# Shaping a minibinder against Salmonella YajQ

The starting design is a 75-residue minibinder that rests two helices against YajQ, a cyclic di-GMP-binding protein from Salmonella typhimurium.

Starting design: MSKAEIIREKMKIFLEIARQVLDMLSDIYEYIKKNKKKLSSSELAELKSQQKRLYAIKDALNEYLIALEEELEKQ

Target: MPSFDIVSEVDLQEARNGVDNAVREVESRFDFRGVEATIELNDANKTIKVLSESDFQVNQLLDILRAKLLKRGIEGASLDVPDEFVHSGKTWYVEAKLKQGIESAVQKKIVKLIKDSKLKVQAQIQGEEIRVTGKSRDDLQSVMALVRGGDLGQPFQFKNFRD

In silico complex, binder last:
């Protein structure tokens, strides 16, 4: 029976490359000369810590980071940045999280979206992914279009196509 | 005055200009943050447009300062 998987994946090597490019950009700028400014990827936690000497500067670093991640194919929606930054001593920082896998609340929204469409498909949550099964390839394409058109707060990829 | 001394004087001037542009960007950032609930969409768009223009000026200053620093290294 035709099927595919809905996933939300981040390539950590490309995230590393984007972070390294962002660090080089920060090091080349006179904006940060004499200013503590760091961007650090933690592979295990899938977080990027962004630190400087003011919340304005943290936002400048975040703008550089997002641009470099985008050049590596990592959309801004893949990065969860807390609304409030932490002020600690003379520095400000934020820990942004790379969204690996479909968030539980987003999985429920996708399942509801598919159910409300009345398309003849079955959506099954499988860990951090969703499997969509149906008899009609046209219906499967309709599900992909529906998910692409949704404003669901994460980017998605469609993989593991089966007949 | 040597070529190197001329270059250093130029860098000093443009670093001060860059610092003032960064101060203006910081002021706009703080204004938007403070007035987020009060700003209309058109007012926010105008402020964002001003930020974009100032970042372009800052980027041009940064490029020139890098070029001056590279020229200084040749001396």
């Amino acid at each position: 029976m035709p099927s595919f998987d809905i996933v939300s994946e981040v390539d950590l090597q490309e995230a590393r490359n984007g972070v390294d490019n962002a660090v080089r950009e920060v090091e080349s700028r006179f904006d940060f000369r004499g200013v503590e400014a760091t961007i650090e990827l933690n592979d295990a936690n899938k977080t990027i810590k962004v630190l400087s000497e003011s919340d304005f500067q943290v936002n400048q670093l975040l703008d550089i980071l997002r641009a470099k991640l985008l050049k590596r194919g990592i959309e801004g929606a893949s990065l969860d940045v807390p609304d409030e930054f932490v002020h600690s001593g003379k520095t400000w920082y934020v820990e942004a999280k790379l969204k690996q896998g479909i968030e539980s609340a987003v999985q429920k929204k996708i399942v509801k979206l598919i159910k409300d469409s009345k398309l003849k498909v079955q959506a099954q949550i499988q860990g951090e992914e969703i499997r969509v099964t149906g008899k009609s390839r046209d219906d499967l394409q309709s599900v992909m279009a529906l998910v692409r058109g949704g404003d669901l707060g994460q980017p998605f990829q469609f993989k593991n196509f089966r007949d | 005055m040597s070529k190197a001394e001329i270059i250093r004087e130029k860098m000093k001037i443009f670093l001060e200009i860059a610092r003032q542009v960064l101060d203006m960007l910081s002021d706009i950032y703080e204004y938007i943050k403070k007035n987020k609930k009060k700003l209309s969409s058109s007012e926010l768009a105008e402020l964002k447009s001003q930020q974009k223009r100032l970042y372009a000026i800052k980027d041009a200053l940064n490029e020139y300062l890098i070029a001056l620093e590279e020229e200084l290294e040749k001396q």

On binder helix 1, Leu25, Ser26 and Tyr29 gather around target Phe56, while Lys33 pairs with target Asp55. Helix 2 follows a target loop containing Phe30, Asp31 and Arg33. Nothing here was measured; structures and outcomes alike are computational predictions.

## 1. Met11 to Ile, Leu22 to His, Lys33 to Asn

Met11 has no stable partner, Leu22 rests on target Asp31, and Lys33 forms a salt bridge with target Asp55. This candidate is predicted to be as effective a binder as the start, which remains the working design. His22 meets target Phe56 and Gln57, perhaps offsetting the lost bridge.

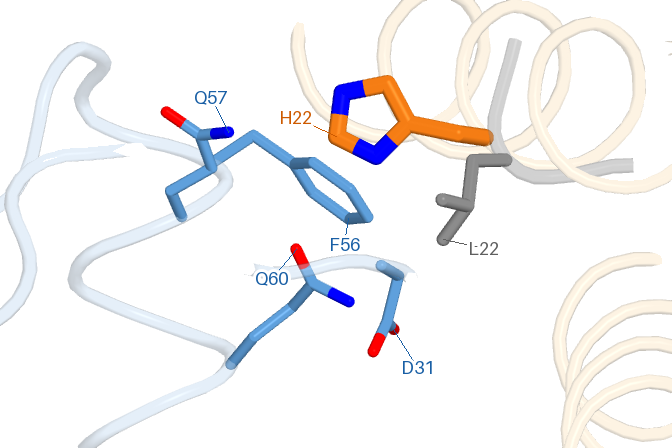
Leu22 to His, with the old side chain gray, the new one orange, and target Asp31, Phe56, Gln57 and Gln60 blue. Each close-up shows one of several predicted models, with close polar atoms joined by dashes; a bond that most other predictions lack is treated as absent in the text.

## 2. Tyr55 to Leu

Binder Tyr55 grazes target Phe56 and Gln60. In the prediction, the variant seems to bind about as strongly as the working design, and it is not kept. Leu55 only brushes target Gln60, suggesting that this position contributes little here.

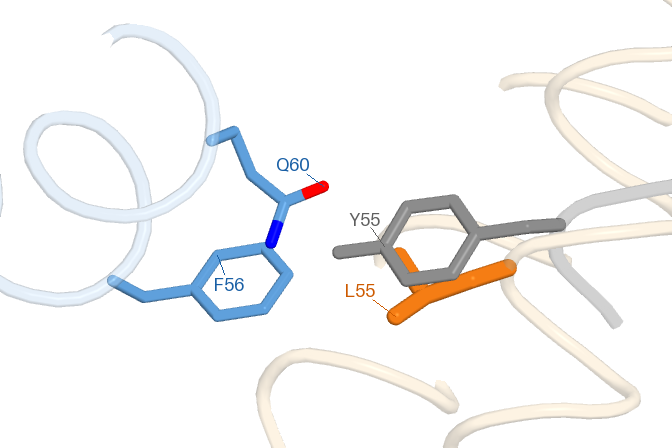
Tyr55 to Leu beside target Phe56 and Gln60.

## 3. Ser26 to Leu, Lys58 to Gly, Asn62 to Lys

Ser26 touches target Phe56, Lys58 pairs with target Asp31, and Asn62 hydrogen-bonds to the backbone of target Phe30. This candidate is computed to bind far more weakly than the working design. No reliable arrangement emerges. Losing two polar contacts could be responsible, as could placing flexible glycine in a helix.

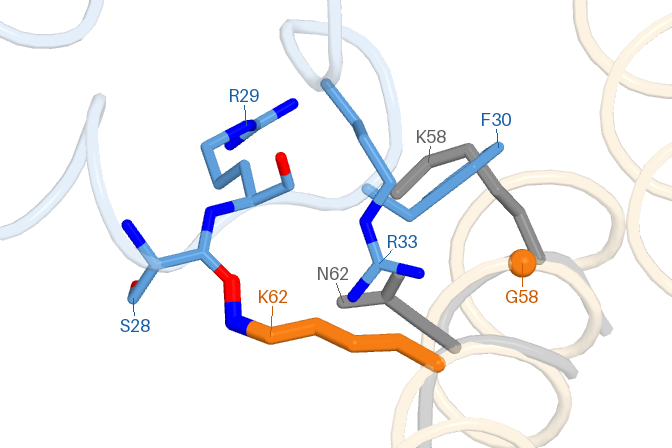
Asn62 to Lys and Lys58 to Gly near target Ser28, Arg29, Phe30 and Arg33, with the old binder overlaid on the new pose.

## 4. Leu15 to Trp, Lys33 to Ser, Asp59 to Tyr

Leu15 skims target Phe30, Lys33 bridges to target Asp55, and Asp59 has no consistent contact. Together, the mutations seem to hurt predicted binding badly. The binder's placement becomes uncertain, so contacts cannot explain the loss.

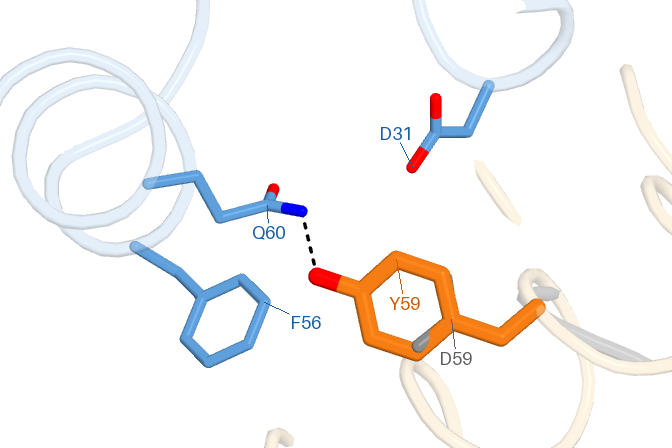
Asp59 to Tyr near target Asp31, Phe56 and Gln60, with the old binder overlaid on the new pose.

## 5. Leu22 to Trp

Leu22 lies against target Asp31. With tryptophan, the modelled complex seems just as tightly bound, so leucine stays. The large ring also reaches target Phe32, Phe56, Gln57 and Gln60, a reminder that more contact need not improve a design.

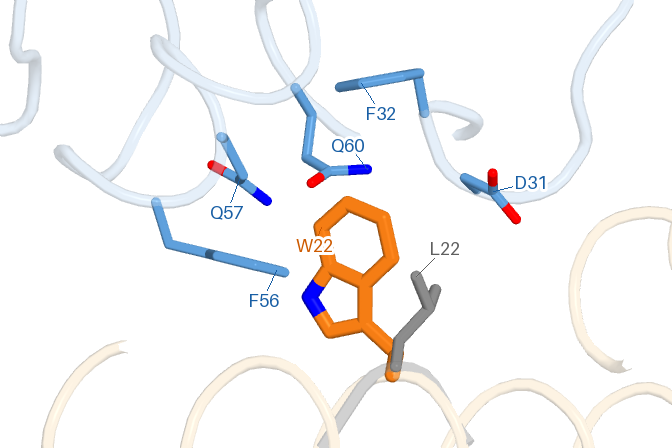
Leu22 to Trp among target Asp31, Phe32, Phe56, Gln57 and Gln60.

## 6. Leu15 to Phe, Leu22 to Glu, Glu69 to Trp

Leu15 brushes target Phe30, Leu22 touches target Asp31, and Glu69 pairs with target Arg33. Compared with the working design, this candidate shows a loss of predicted affinity. Its position is unclear, but it plausibly suffers from removing a salt bridge and setting one acid beside another.

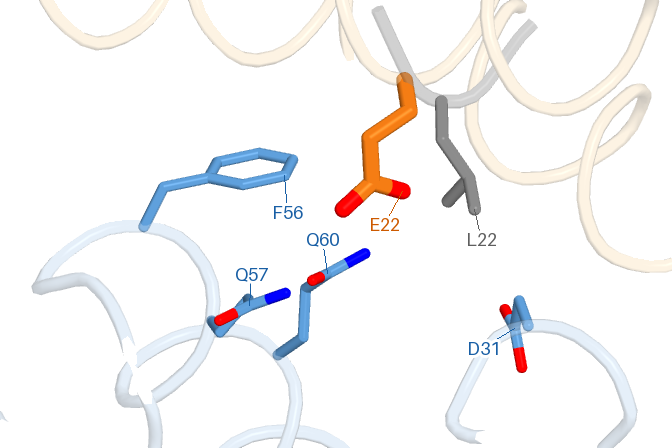
Leu22 to Glu with target Asp31, Phe56, Gln57 and Gln60.

## 7. Lys58 to Arg

Lys58 bridges to target Asp31, close to the positive target Arg29. The variant is predicted to be a far stronger binder and becomes the working design. Arg58 keeps the bridge and settles against target Phe30, although binder Tyr29 loses its hydrogen bonds. Arginine's flat, charged end probably suits this mixed aromatic and acidic patch.

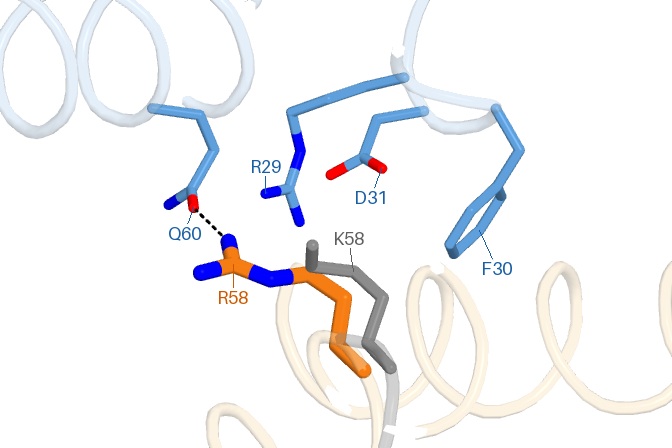
Lys58 to Arg with target Arg29, Phe30, Asp31 and Gln60.

## 8. Lys10 to Arg, Ala18 to Met, Glu30 to Arg

Lys10 has no regular partner, Ala18 now touches target Phe30, and binder Glu30 sits near the similarly charged target Asp55. The modelled variant seems to bind far less strongly than the working design. No dependable placement results. Methionine may crowd target Phe30, but its effect is not isolated.

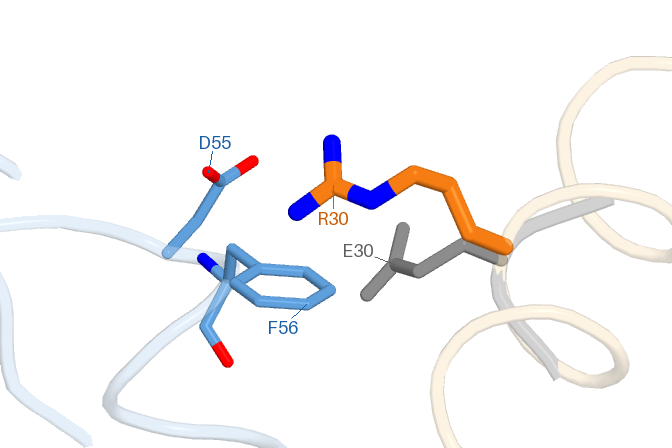
Glu30 to Arg near target Asp55 and Phe56, with the old binder overlaid on the new pose.

## 9. Asn62 to Leu

Asn62 lies against target Arg29 and Phe30, hydrogen-bonding to the latter's backbone. This candidate is expected to bind far more weakly than the working design. Its contacts are unresolved, but leucine's side chain cannot make that hydrogen bond, a likely cause.

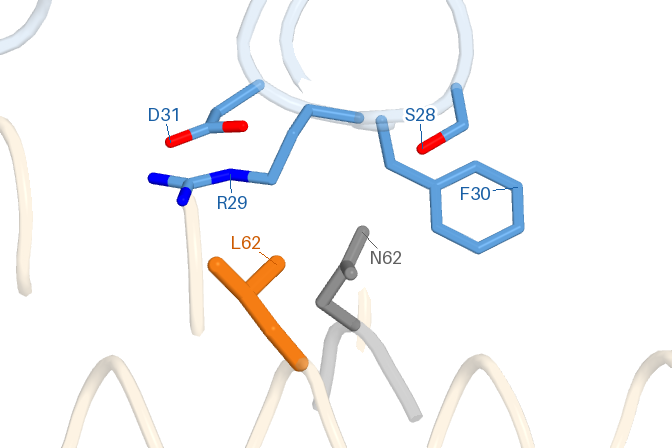
Asn62 to Leu beside target Ser28, Arg29, Phe30 and Asp31.

## 10. Asp23 to Ser, Ser26 to Ala, Asn62 to Leu

Asp23 makes no lasting contact, Ser26 meets target Phe56, and Asn62 holds the target loop's backbone. The combination seems to hurt predicted binding. Ala26 and Leu62 keep the same neighbours, but the backbone hydrogen bond disappears. Binder Arg58 also leaves target Phe30, and binder Asp59 loses a salt bridge to target Arg29, suggesting a looser hold on the loop.

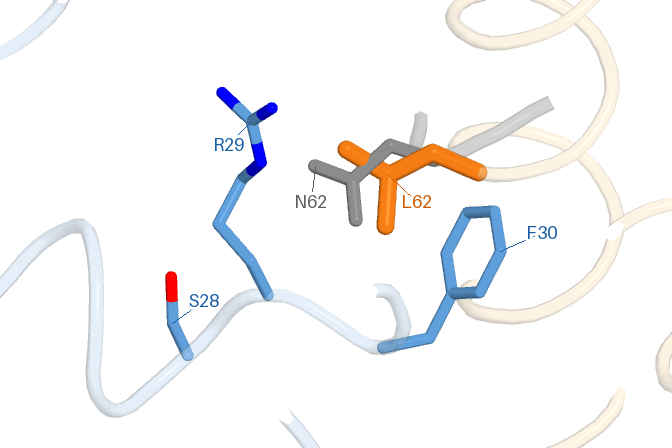
Asn62 to Leu with target Ser28, Arg29 and Phe30.

## 11. Ser26 to Trp, Tyr29 to His, Asn62 to Phe

Ser26 touches target Phe56, Tyr29 covers target Asp55, Phe56 and Asn59, and Asn62 bonds to the target loop. With these mutations, the computed complex seems much more loosely bound. Its geometry is uncertain; large rings may not fit at positions 26 and 62.

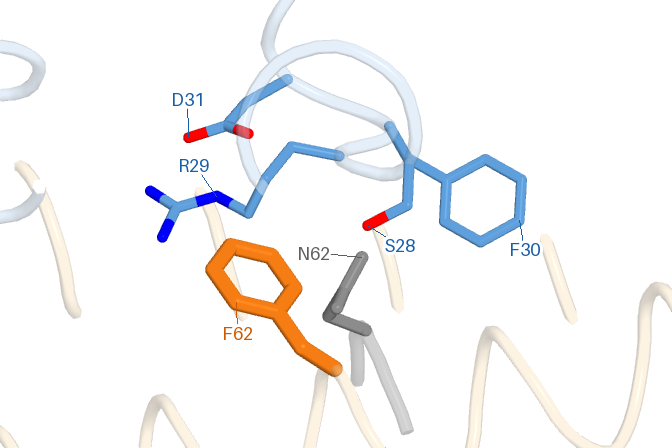
Asn62 to Phe beside target Ser28, Arg29, Phe30 and Asp31.

## 12. Leu15 to Ser, Leu22 to Gln, Tyr29 to Asn

Leu15 grazes the target loop, Leu22 rests on target Phe30 and Asp31, and Tyr29 covers the patch around target Phe56. Against the working design, this candidate shows a large loss of predicted affinity. It finds no convincing fit, perhaps because the polar replacements remove hydrophobic surface facing both target phenylalanines.

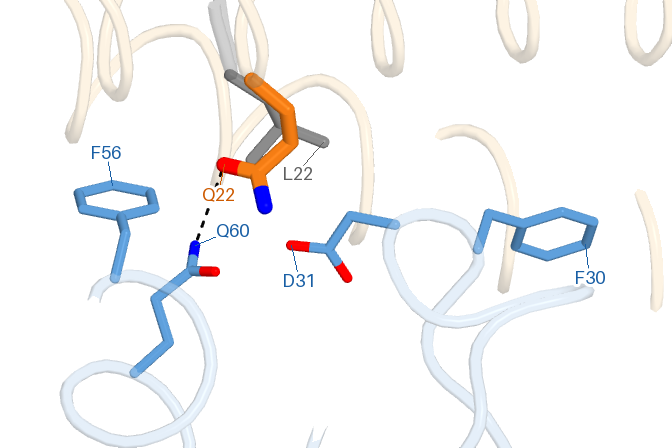
Leu22 to Gln with target Phe30, Asp31, Phe56 and Gln60.

## 13. Ser26 to Ala, Tyr29 to Trp, Glu30 to Arg

Ser26 and Tyr29 share target Phe56, while Glu30 lies near the acidic target Asp55. The variant is predicted to be a stronger binder, and all three mutations enter the working design.

Ala26 retains its contact. Trp29 reaches target Phe85 and hydrogen-bonds to target Asn59, and Arg30 pairs with target Asp55. The broader ring and complementary charge probably outweigh the salt bridges lost by binder Lys33 and Arg58. Arg30 also appears in candidate 8, so its companions seem to matter.

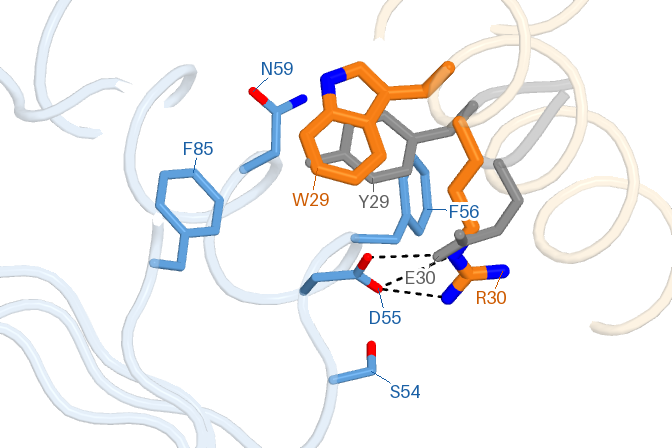
Tyr29 to Trp and Glu30 to Arg with target Ser54, Asp55, Phe56, Asn59 and Phe85.

## 14. Leu25 to Ala, Asn62 to Leu, Ile66 to His

Leu25 touches target Phe56, Asn62 still bonds to the target backbone, and Ile66 has no settled contact. In the prediction, this variant seems to bind slightly more strongly than the working design, and replaces it.

Ala25 stays on target Phe56, Leu62 meets target Arg29 and Asp31, and His66 lies against target Phe30. Given candidates 9 and 10, the new packing may compensate for the missing hydrogen bond, though no single mutation can be credited.

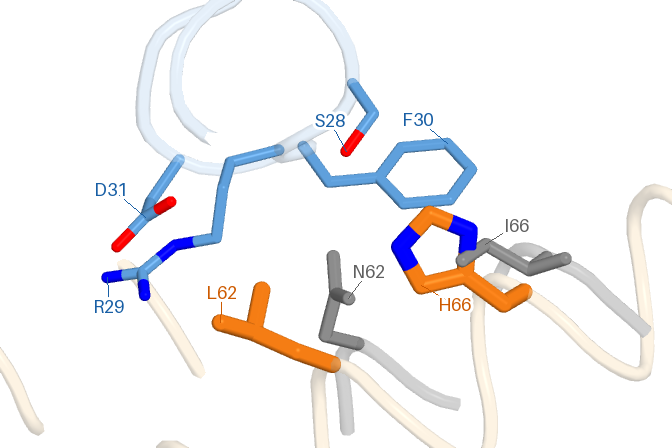
Asn62 to Leu and Ile66 to His with target Ser28, Arg29, Phe30 and Asp31.

## 15. Ala26 to Gly, Lys33 to Arg, Tyr55 to Leu

Ala26 and Tyr55 now both press on target Phe56, while Lys33 skims target Asp83 and Phe85. This candidate shows a loss of computed affinity relative to the working design. Arg33 hydrogen-bonds to the backbone of target Asp83, but binder positions 22, 26 and 55 all lose packing on target Phe56, probably the greater cost.

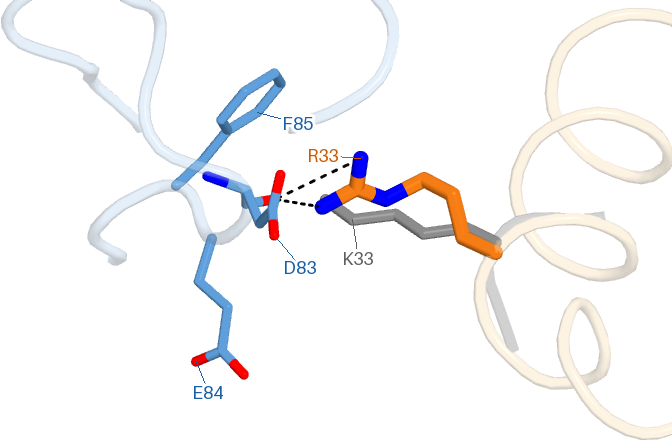
Lys33 to Arg near target Asp83, Glu84 and Phe85.

## What the target wants

The best design is candidate 14, predicted to bind far better than the start. It carries Ala25, Ala26, Trp29, Arg30, Arg58, Leu62 and His66.

Final design: MSKAEIIREKMKIFLEIARQVLDMAADIWRYIKKNKKKLSSSELAELKSQQKRLYAIRDALLEYLHALEEELEKQ

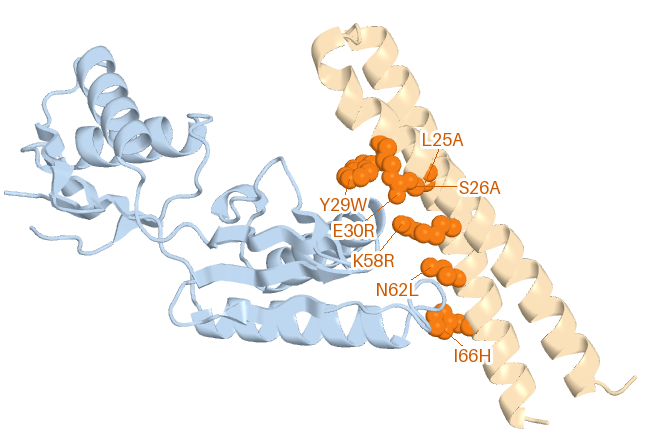
The final complex, with the target pale blue, the binder pale orange, and side chains that differ from the start as orange spheres.

The predictions favor covering two target phenylalanines with largely hydrophobic side chains. Binder Leu22, Ala25, Ala26, Trp29 and Tyr55 surround target Phe56, while binder Met11, Leu15, Leu65 and His66 cover target Phe30. Complementary charges flank these patches, with binder Arg30 facing target Asp55 and binder Glu69 facing target Arg33. Arginine at binder position 58 is the only gain isolated to one mutation, although its early contacts do not persist.

The predictions disfavor combinations that make helix 1's contact face polar, or that put glycine or a bulky residue at position 26. At position 62 they favor hydrogen-bonding asparagine over a lone swap to leucine, which is part of a gain only alongside other changes, including His66.